Scientist: The target is a DUF3892 domain-containing protein, with this sequence: MNSAEREEVVAVRKNDEGDIIAFKFATGREVDYKEAQLMAKAEQINNVSVIKGKDGDDHLRSNPDGTKANNLDQLPLF

The starting binder is a nanobody: QVQLVESGGGLVQAEGSLRLSCLVSGDIPKFLLLGWYRQAPGKQREFVARILPEGNIGYADSVRGRFTISKDNSKKTLYLQMGSLQPEDTAVYYCRLIDDNDYWGQGTQVTVSS

In silico complex, binder last:
């Protein structure tokens, strides 16, 4: 019901291996990957979920919506 | 194991103030999200405020400017300072802690009379 603090991801930062290490929100707020995991568990990021990988570790994924523009890997870099 | 116990609720007149406390006990993780949520009668539980590990704070739009979340690590206590209270703030207020696990307190009642 109260979704006022649900953030929209508008950009990502990647390391040299191409892994996402940080997120930038439409509010201008920036968080690292581990903080984003906490926020996603708390349902505070629109269209981003935590899923359990085969290794047992938590991973962030965009919710399926059928467009590459909403894929986390396709977002602008910052 | 983590336990969360809220306190500080009560009856207050409109435009009044209250400070809620949430005592965190047990094996407290170093990297965690702390937050306040509330549930009014007949409604779904809703987000109020949060603190991220590096200090980023977020508020629901309905409370921004009136409520202040803070923590005291030495006392293992999360606070919610509530000001300019209105009848629509009446709810059970819950403390939440998220790390690898998701923990909730039992809640404290806040009632704002007009």
């Amino acid at each position: 019901m109260n979704s006022a603090e649900r953030e929209e991801v508008v950009a990502v930062r990647k390391n040299d291996e191409g892994d996402i290490i940080a997120f930038k929100f439409a509010t201008g707020r920036e968080v690292d990957y581990k903080e984003a995991q906490l926020m996603a568990k708390a349902e505070q990021i629109n269209n981003v979920s935590v899923i359990k990988g085969k290794d047992g570790d938590d991973h962030l994924r965009s919710n399926p919506d059928g467009t590459k523009a909403n894929n986390l890997d396709q977002l602008p870099l910052f | 194991q983590v336990q969360l116990v809220e306190s500080g609720g009560g009856l207050v007149q409109a435009e009044g103030s209250l400070r809620l406390s949430c005592l965190v006990s047990g094996d407290i993780p170093k990297f965690l999200l702390l937050g306040w949520y509330r549930q009014a009668p007949g409604k779904q539980r809703e987000f109020v405020a949060r603190i991220l590990p590096e200090g980023n704070i977020g508020y629901a739009d309905s409370v921004r400017g009136r409520f202040t979340i803070s923590k005291d690590n030495s006392k293992k206590t999360l606070y919610l300072q509530m000001g300019s209270l209105q009848p629509e703030d009446t709810a059970v207020y819950y403390c939440r802690l998220i790390d690898d696990n998701d923990y909730w307190g039992q809640g404290t009642q806040v009632t704002v009379s007009s």

What is the site like?

Colleague: It centres on a target helix where hydrophobic L38, M39 and A42 lie among charged K34, E35 and K41. Target E5, R29 and Q44 also line the site. Numbering is sequential along each chain rather than by an antibody scheme. All structures and binding changes here are computed, and none is confirmed by measurement.

Scientist: What does the binder mutation R50→Y do to the interaction?

Colleague: It is predicted to tighten it greatly. In CDR2, R50 forms a salt bridge with target E7 and a hydrogen bond with Q44, but sits near the target's positive R29. Tyrosine gives up both bonds, still rests against Q44, and hydrogen bonds to R29. Turning repulsion into attraction probably outweighs the losses. This mutant becomes the parent, the design that further mutations build on.

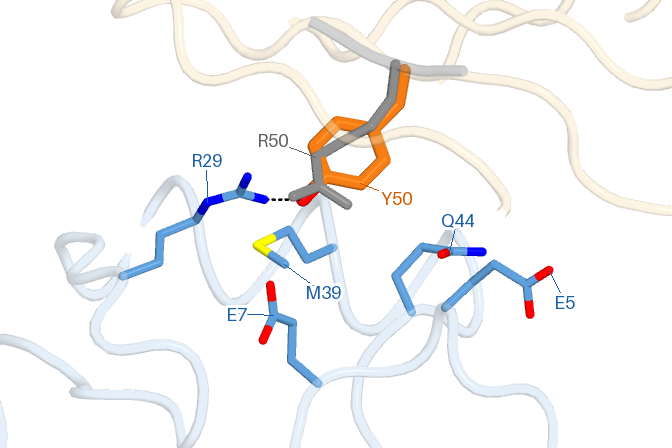
R50→Y with target E7, R29 and Q44, showing the old side chain in gray, the new in orange and target residues in blue. Here and below, any dashes link polar atoms that lie close in one sampled model; the text counts only contacts that most of the models share.

Scientist: Where does G55→T stand relative to that parent?

Colleague: About level in predicted binding. This CDR2 glycine only grazes target E35, and threonine finds no lasting partner. Binder N56 picks up target R29, while binder P53 and E54 lose contacts with the helix, so the changes may cancel. The parent stays.

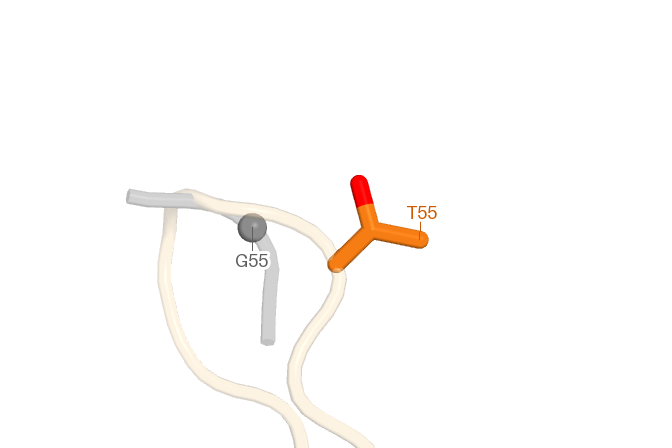
G55→T, with no target residue near enough to draw.

Scientist: Would you expect G55→F + G58→L to destabilise the complex?

Colleague: Yes, the predicted loss is large. Within CDR2, F55 makes no stable contact, while L58 presses against target E7 and R29, where glycine hardly reached R29. The bond from binder Y50 to R29 disappears, along with some helix packing. Added bulk may displace the loop, though neither mutation can be singled out. Both are dropped.

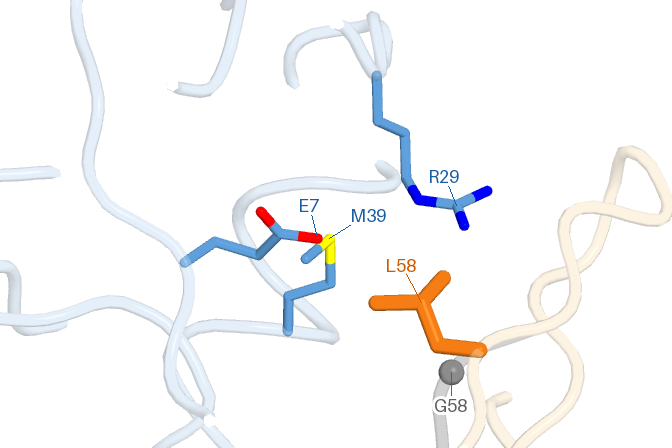
G58→L beside target E7, R29 and M39.

Scientist: Does F31→Y + P53→Q improve binding?

Colleague: No, predicted binding is far worse, so the parent stays. F31 in CDR1 lies against target K34, E35 and L38, and P53 in CDR2 meets the latter two. More polar groups may suit the surface around L38 poorly, but the mutant cannot be placed reliably, so its contacts are unknown.

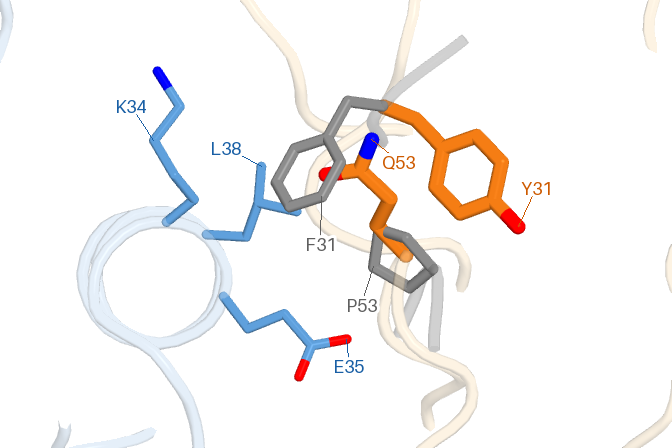
F31→Y + P53→Q laid onto the parent's pose, with target K34, E35 and L38.

Scientist: Is I98→V harmful or helpful to the complex?

Colleague: Neither; it is predicted to be roughly neutral. I98 in CDR3 touches target K41 and A42, and valine, one carbon smaller, keeps only K41. Binder Y50 loses its hydrogen bond to target R29 as binder N56 gains one to E35, perhaps in compensation. The parent keeps isoleucine.

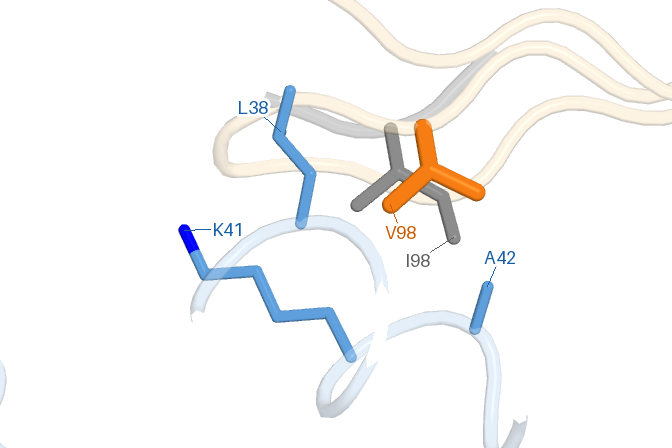
I98→V beside target L38, K41 and A42.

Scientist: Can F31→L + L32→V + L33→F be regarded as beneficial for engaging the target?

Colleague: Yes, modelled binding improves. These mutations redistribute bulk in CDR1. L31 keeps target K34 but releases E35 and L38, position 32 still just brushes L38, and F33 covers L38 and A42 as leucine did. Binder N56 also gains a hydrogen bond to E35. The ring may fill the hydrophobic patch better, but the credit belongs to the trio, which enters the parent together.

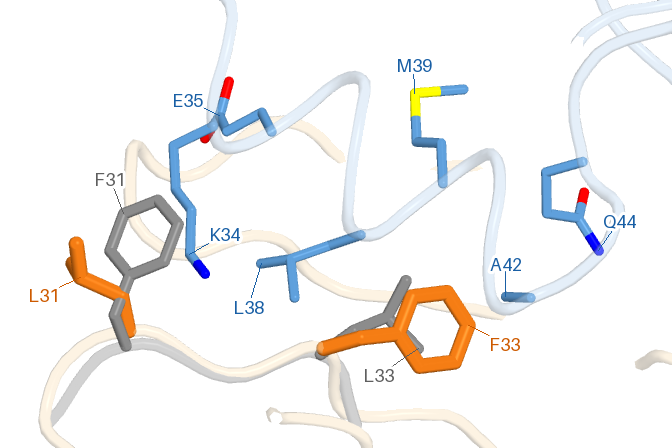
L33→F and F31→L with target K34, E35, L38 and A42.

Scientist: What does F33→Y + L52→Y + I98→E do to the interaction?

Colleague: It loosens it greatly in the prediction. In the parent, F33 meets target L38 and A42, L52 in CDR2 meets E35 and M39, and I98 meets K41 and A42. The mutant has no dependable pose. Burying hydroxyls and a charge there could be costly, even with K41 nearby, but the blame cannot be divided. None is kept.

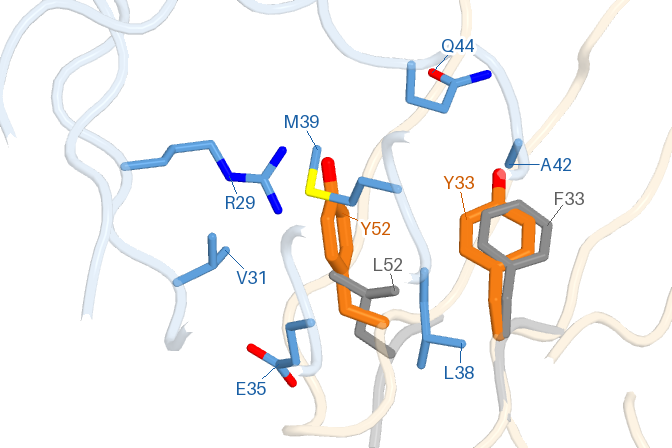
F33→Y and L52→Y laid onto the parent's pose, with target E35, L38, M39 and A42.

Scientist: Where does R96→F stand against the parent?

Colleague: Far behind in predicted binding, so arginine stays. R96 in CDR3 only skims target K41 and A42, and phenylalanine holds no contact. Binder F33 even gains packing against target M39 and Q44, so the contacts don't explain the loss.

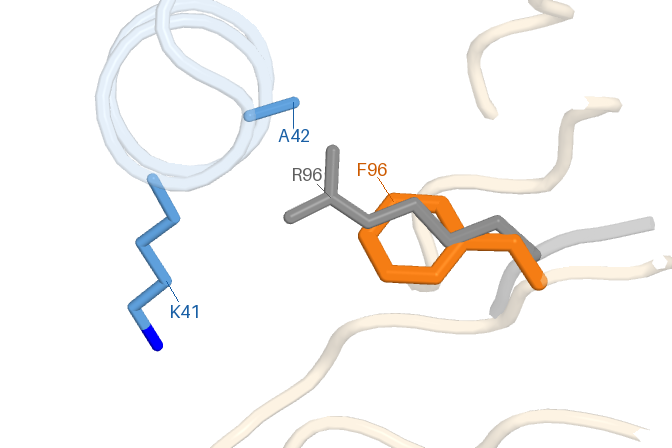
R96→F near target K41 and A42.

Scientist: Would you expect P29→S + G55→T to destabilise the complex?

Colleague: No, it is predicted to be stabilised, and this becomes the parent. Position 29 in CDR1 has no settled contact either way, while position 55 goes from grazing target E35 to grazing R29. Packing shifts elsewhere: binder L31 gains target E35 and L38 as binder P53 loses them, and binder L52 gains L38 as F33 loses it. The loops may be resettling. G55→T alone was neutral in an earlier parent, but that doesn't establish that serine is responsible.

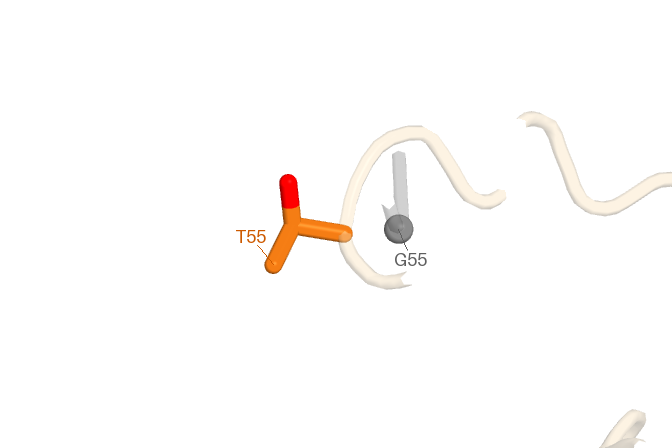
G55→T with the old binder laid onto the new pose and no target residue near enough to draw.

Scientist: Does R96→G improve binding?

Colleague: No, computed binding is much worse, and the mutation is dropped. Glycine loses arginine's faint touch on target K41 and A42. Binder D100 gains a salt bridge to K41 and F33 gains packing, while binder L31, N56 and D61 lose contacts. Since both a large ring and no side chain fare badly, arginine may support the binder's own loop shape.

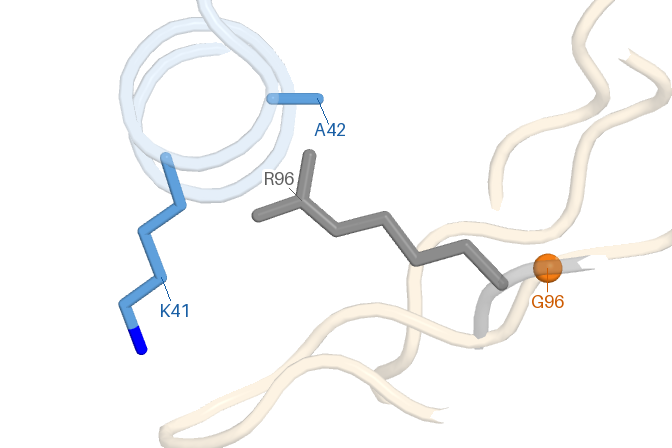
R96→G near target K41 and A42.

Scientist: Is F33→L harmful or helpful?

Colleague: Harmful, by prediction. F33 rests on target A42, whereas the restored leucine reaches L38, M39 and A42. Touching more residues need not mean fitting better. The contacts don't account for the decline, but this single reversal supports phenylalanine in this parent, so it stays.

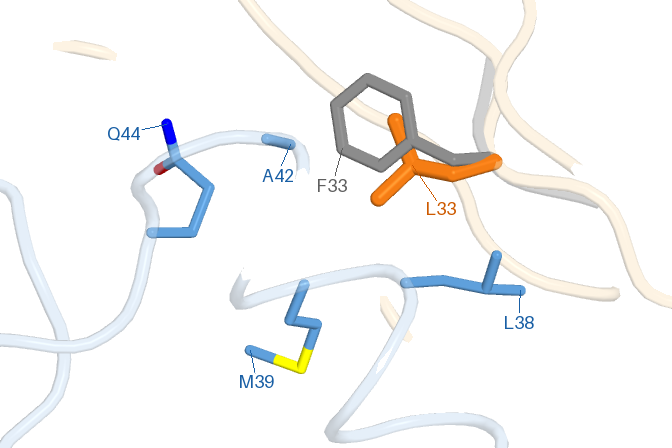
F33→L with target L38, M39, A42 and Q44.

Scientist: Can D99→V be regarded as beneficial?

Colleague: No, it is predicted to be strongly detrimental. D99 in CDR3 makes a backbone hydrogen bond to target K41, and the mutant has no trustworthy pose to compare. Valine has the same backbone atoms, so aspartate may matter through loop shape or its charge near the lysine. D99 stays.

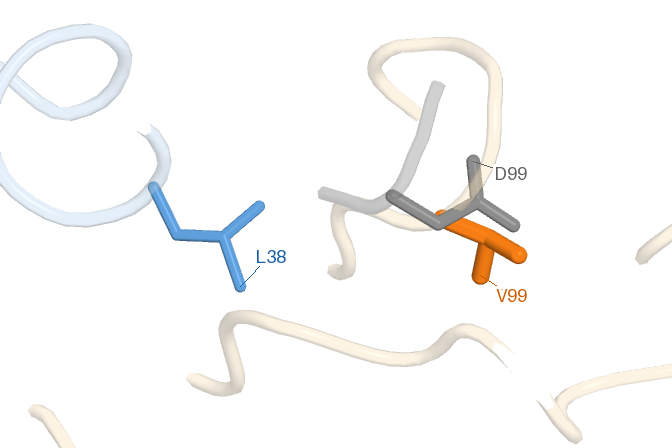
D99→V laid onto the parent's pose, with target L38.

Scientist: What does V32→T do to the interaction?

Colleague: It is predicted to loosen it, so valine stays. Both residues only brush target L38, and the contacts offer no explanation. Threonine is similar in shape but replaces a methyl with a hydroxyl, which might disturb packing within CDR1.

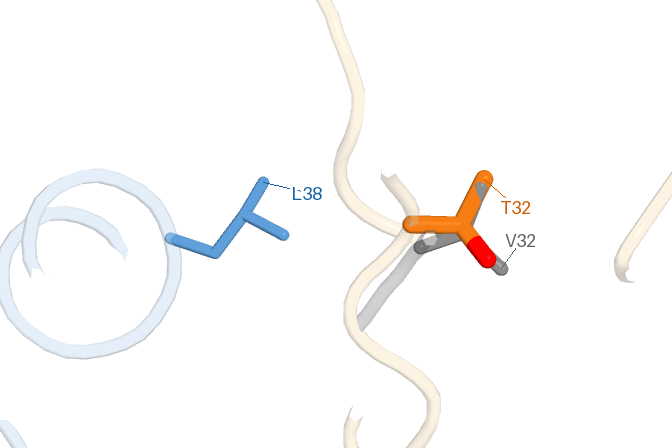
V32→T near target L38.

Scientist: Where does G58→A + I98→V stand relative to the parent?

Colleague: Behind it in modelled binding, so neither is kept. A58 edges up to target R29, where glycine had no regular contact, and V98 retains K41 and A42. Binder Y37 and R96 gain hydrogen bonds, while binder L31 and D61 lose packing. Since I98→V was neutral earlier, suspicion falls on alanine, though that was a different parent.

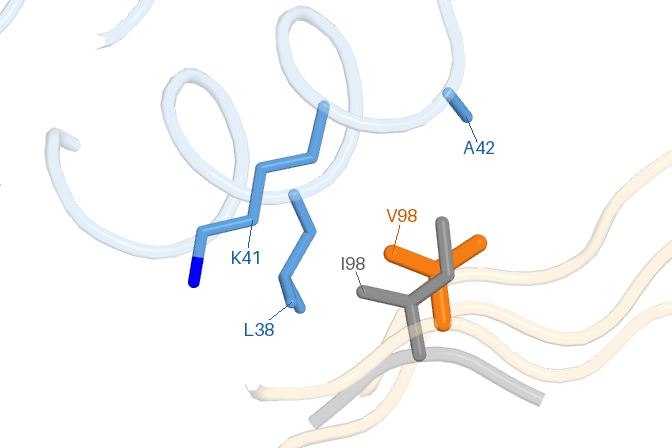
I98→V with target L38, K41 and A42.

Scientist: Would you expect N56→S to destabilise the complex?

Colleague: Yes, that is the prediction. N56 in CDR2 hydrogen bonds to both target R29 and E35, and lies against R29. Its amide can accept and donate at once, which suits these oppositely charged partners. Serine keeps neither, probably because it is too short. The parent is unchanged.

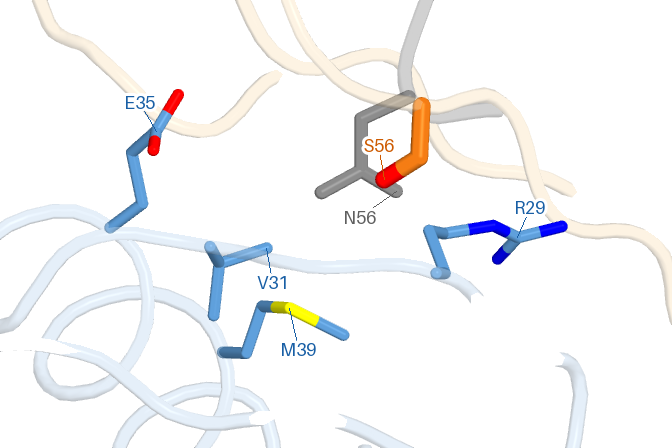
N56→S with target R29, V31, E35 and M39.

Scientist: Does P53→S + I98→V improve binding?

Colleague: No, predicted binding is about the same, and the parent stands. P53 has no persistent contact in this parent, and serine only grazes target E35. V98 keeps target K41 but loses A42, which binder R96 now leans on, perhaps making up the difference.

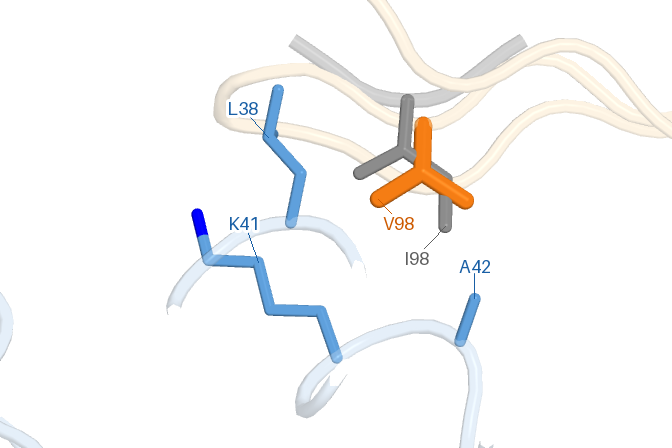
I98→V near target L38, K41 and A42.

Scientist: Which design comes out best overall?

Colleague: The one carrying P29→S + F31→L + L32→V + L33→F + R50→Y + G55→T. It is predicted to bind far better than the start, with a confidently modelled interface. Its sequence is: QVQLVESGGGLVQAEGSLRLSCLVSGDISKLVFLGWYRQAPGKQREFVAYILPETNIGYADSVRGRFTISKDNSKKTLYLQMGSLQPEDTAVYYCRLIDDNDYWGQGTQVTVSS

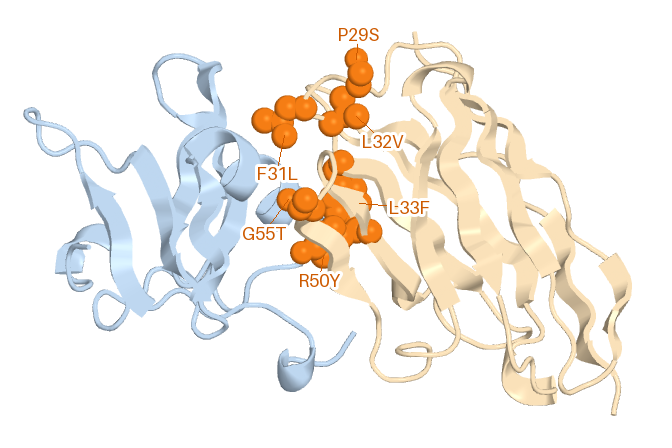
The whole final complex, with the target in pale blue, the binder in pale orange and side chains that differ from the start as orange spheres.

Scientist: So what does this target want from a binder?

Colleague: The predictions favor hydrophobic side chains along its helix: binder L31 against target K34, E35 and L38, L52 against L38 and M39, F33 against A42, and I98 against K41 and A42. Phenylalanine is preferred to leucine at 33, while valine is tolerated at 98.

Beside that patch, they favor uncharged polar groups. Binder N56 bridges target R29 and E35, and Y50 rests on target Q44 without bringing a positive charge near R29, although its own bond to R29 is absent from the final model. Backbone hydrogen bonds link binder I57, D61 and D99 to target R29, E5 and K41, respectively, and framework F47 lies against target M1 and Q44.

They also favor keeping binder D99, and V32 and R96 too, although those two hardly touch the target. They argue against shortening N56. More tentatively, because the evidence comes from combined mutations, they argue against enlarging G58 or adding polar groups to the binder residues that cover the helix.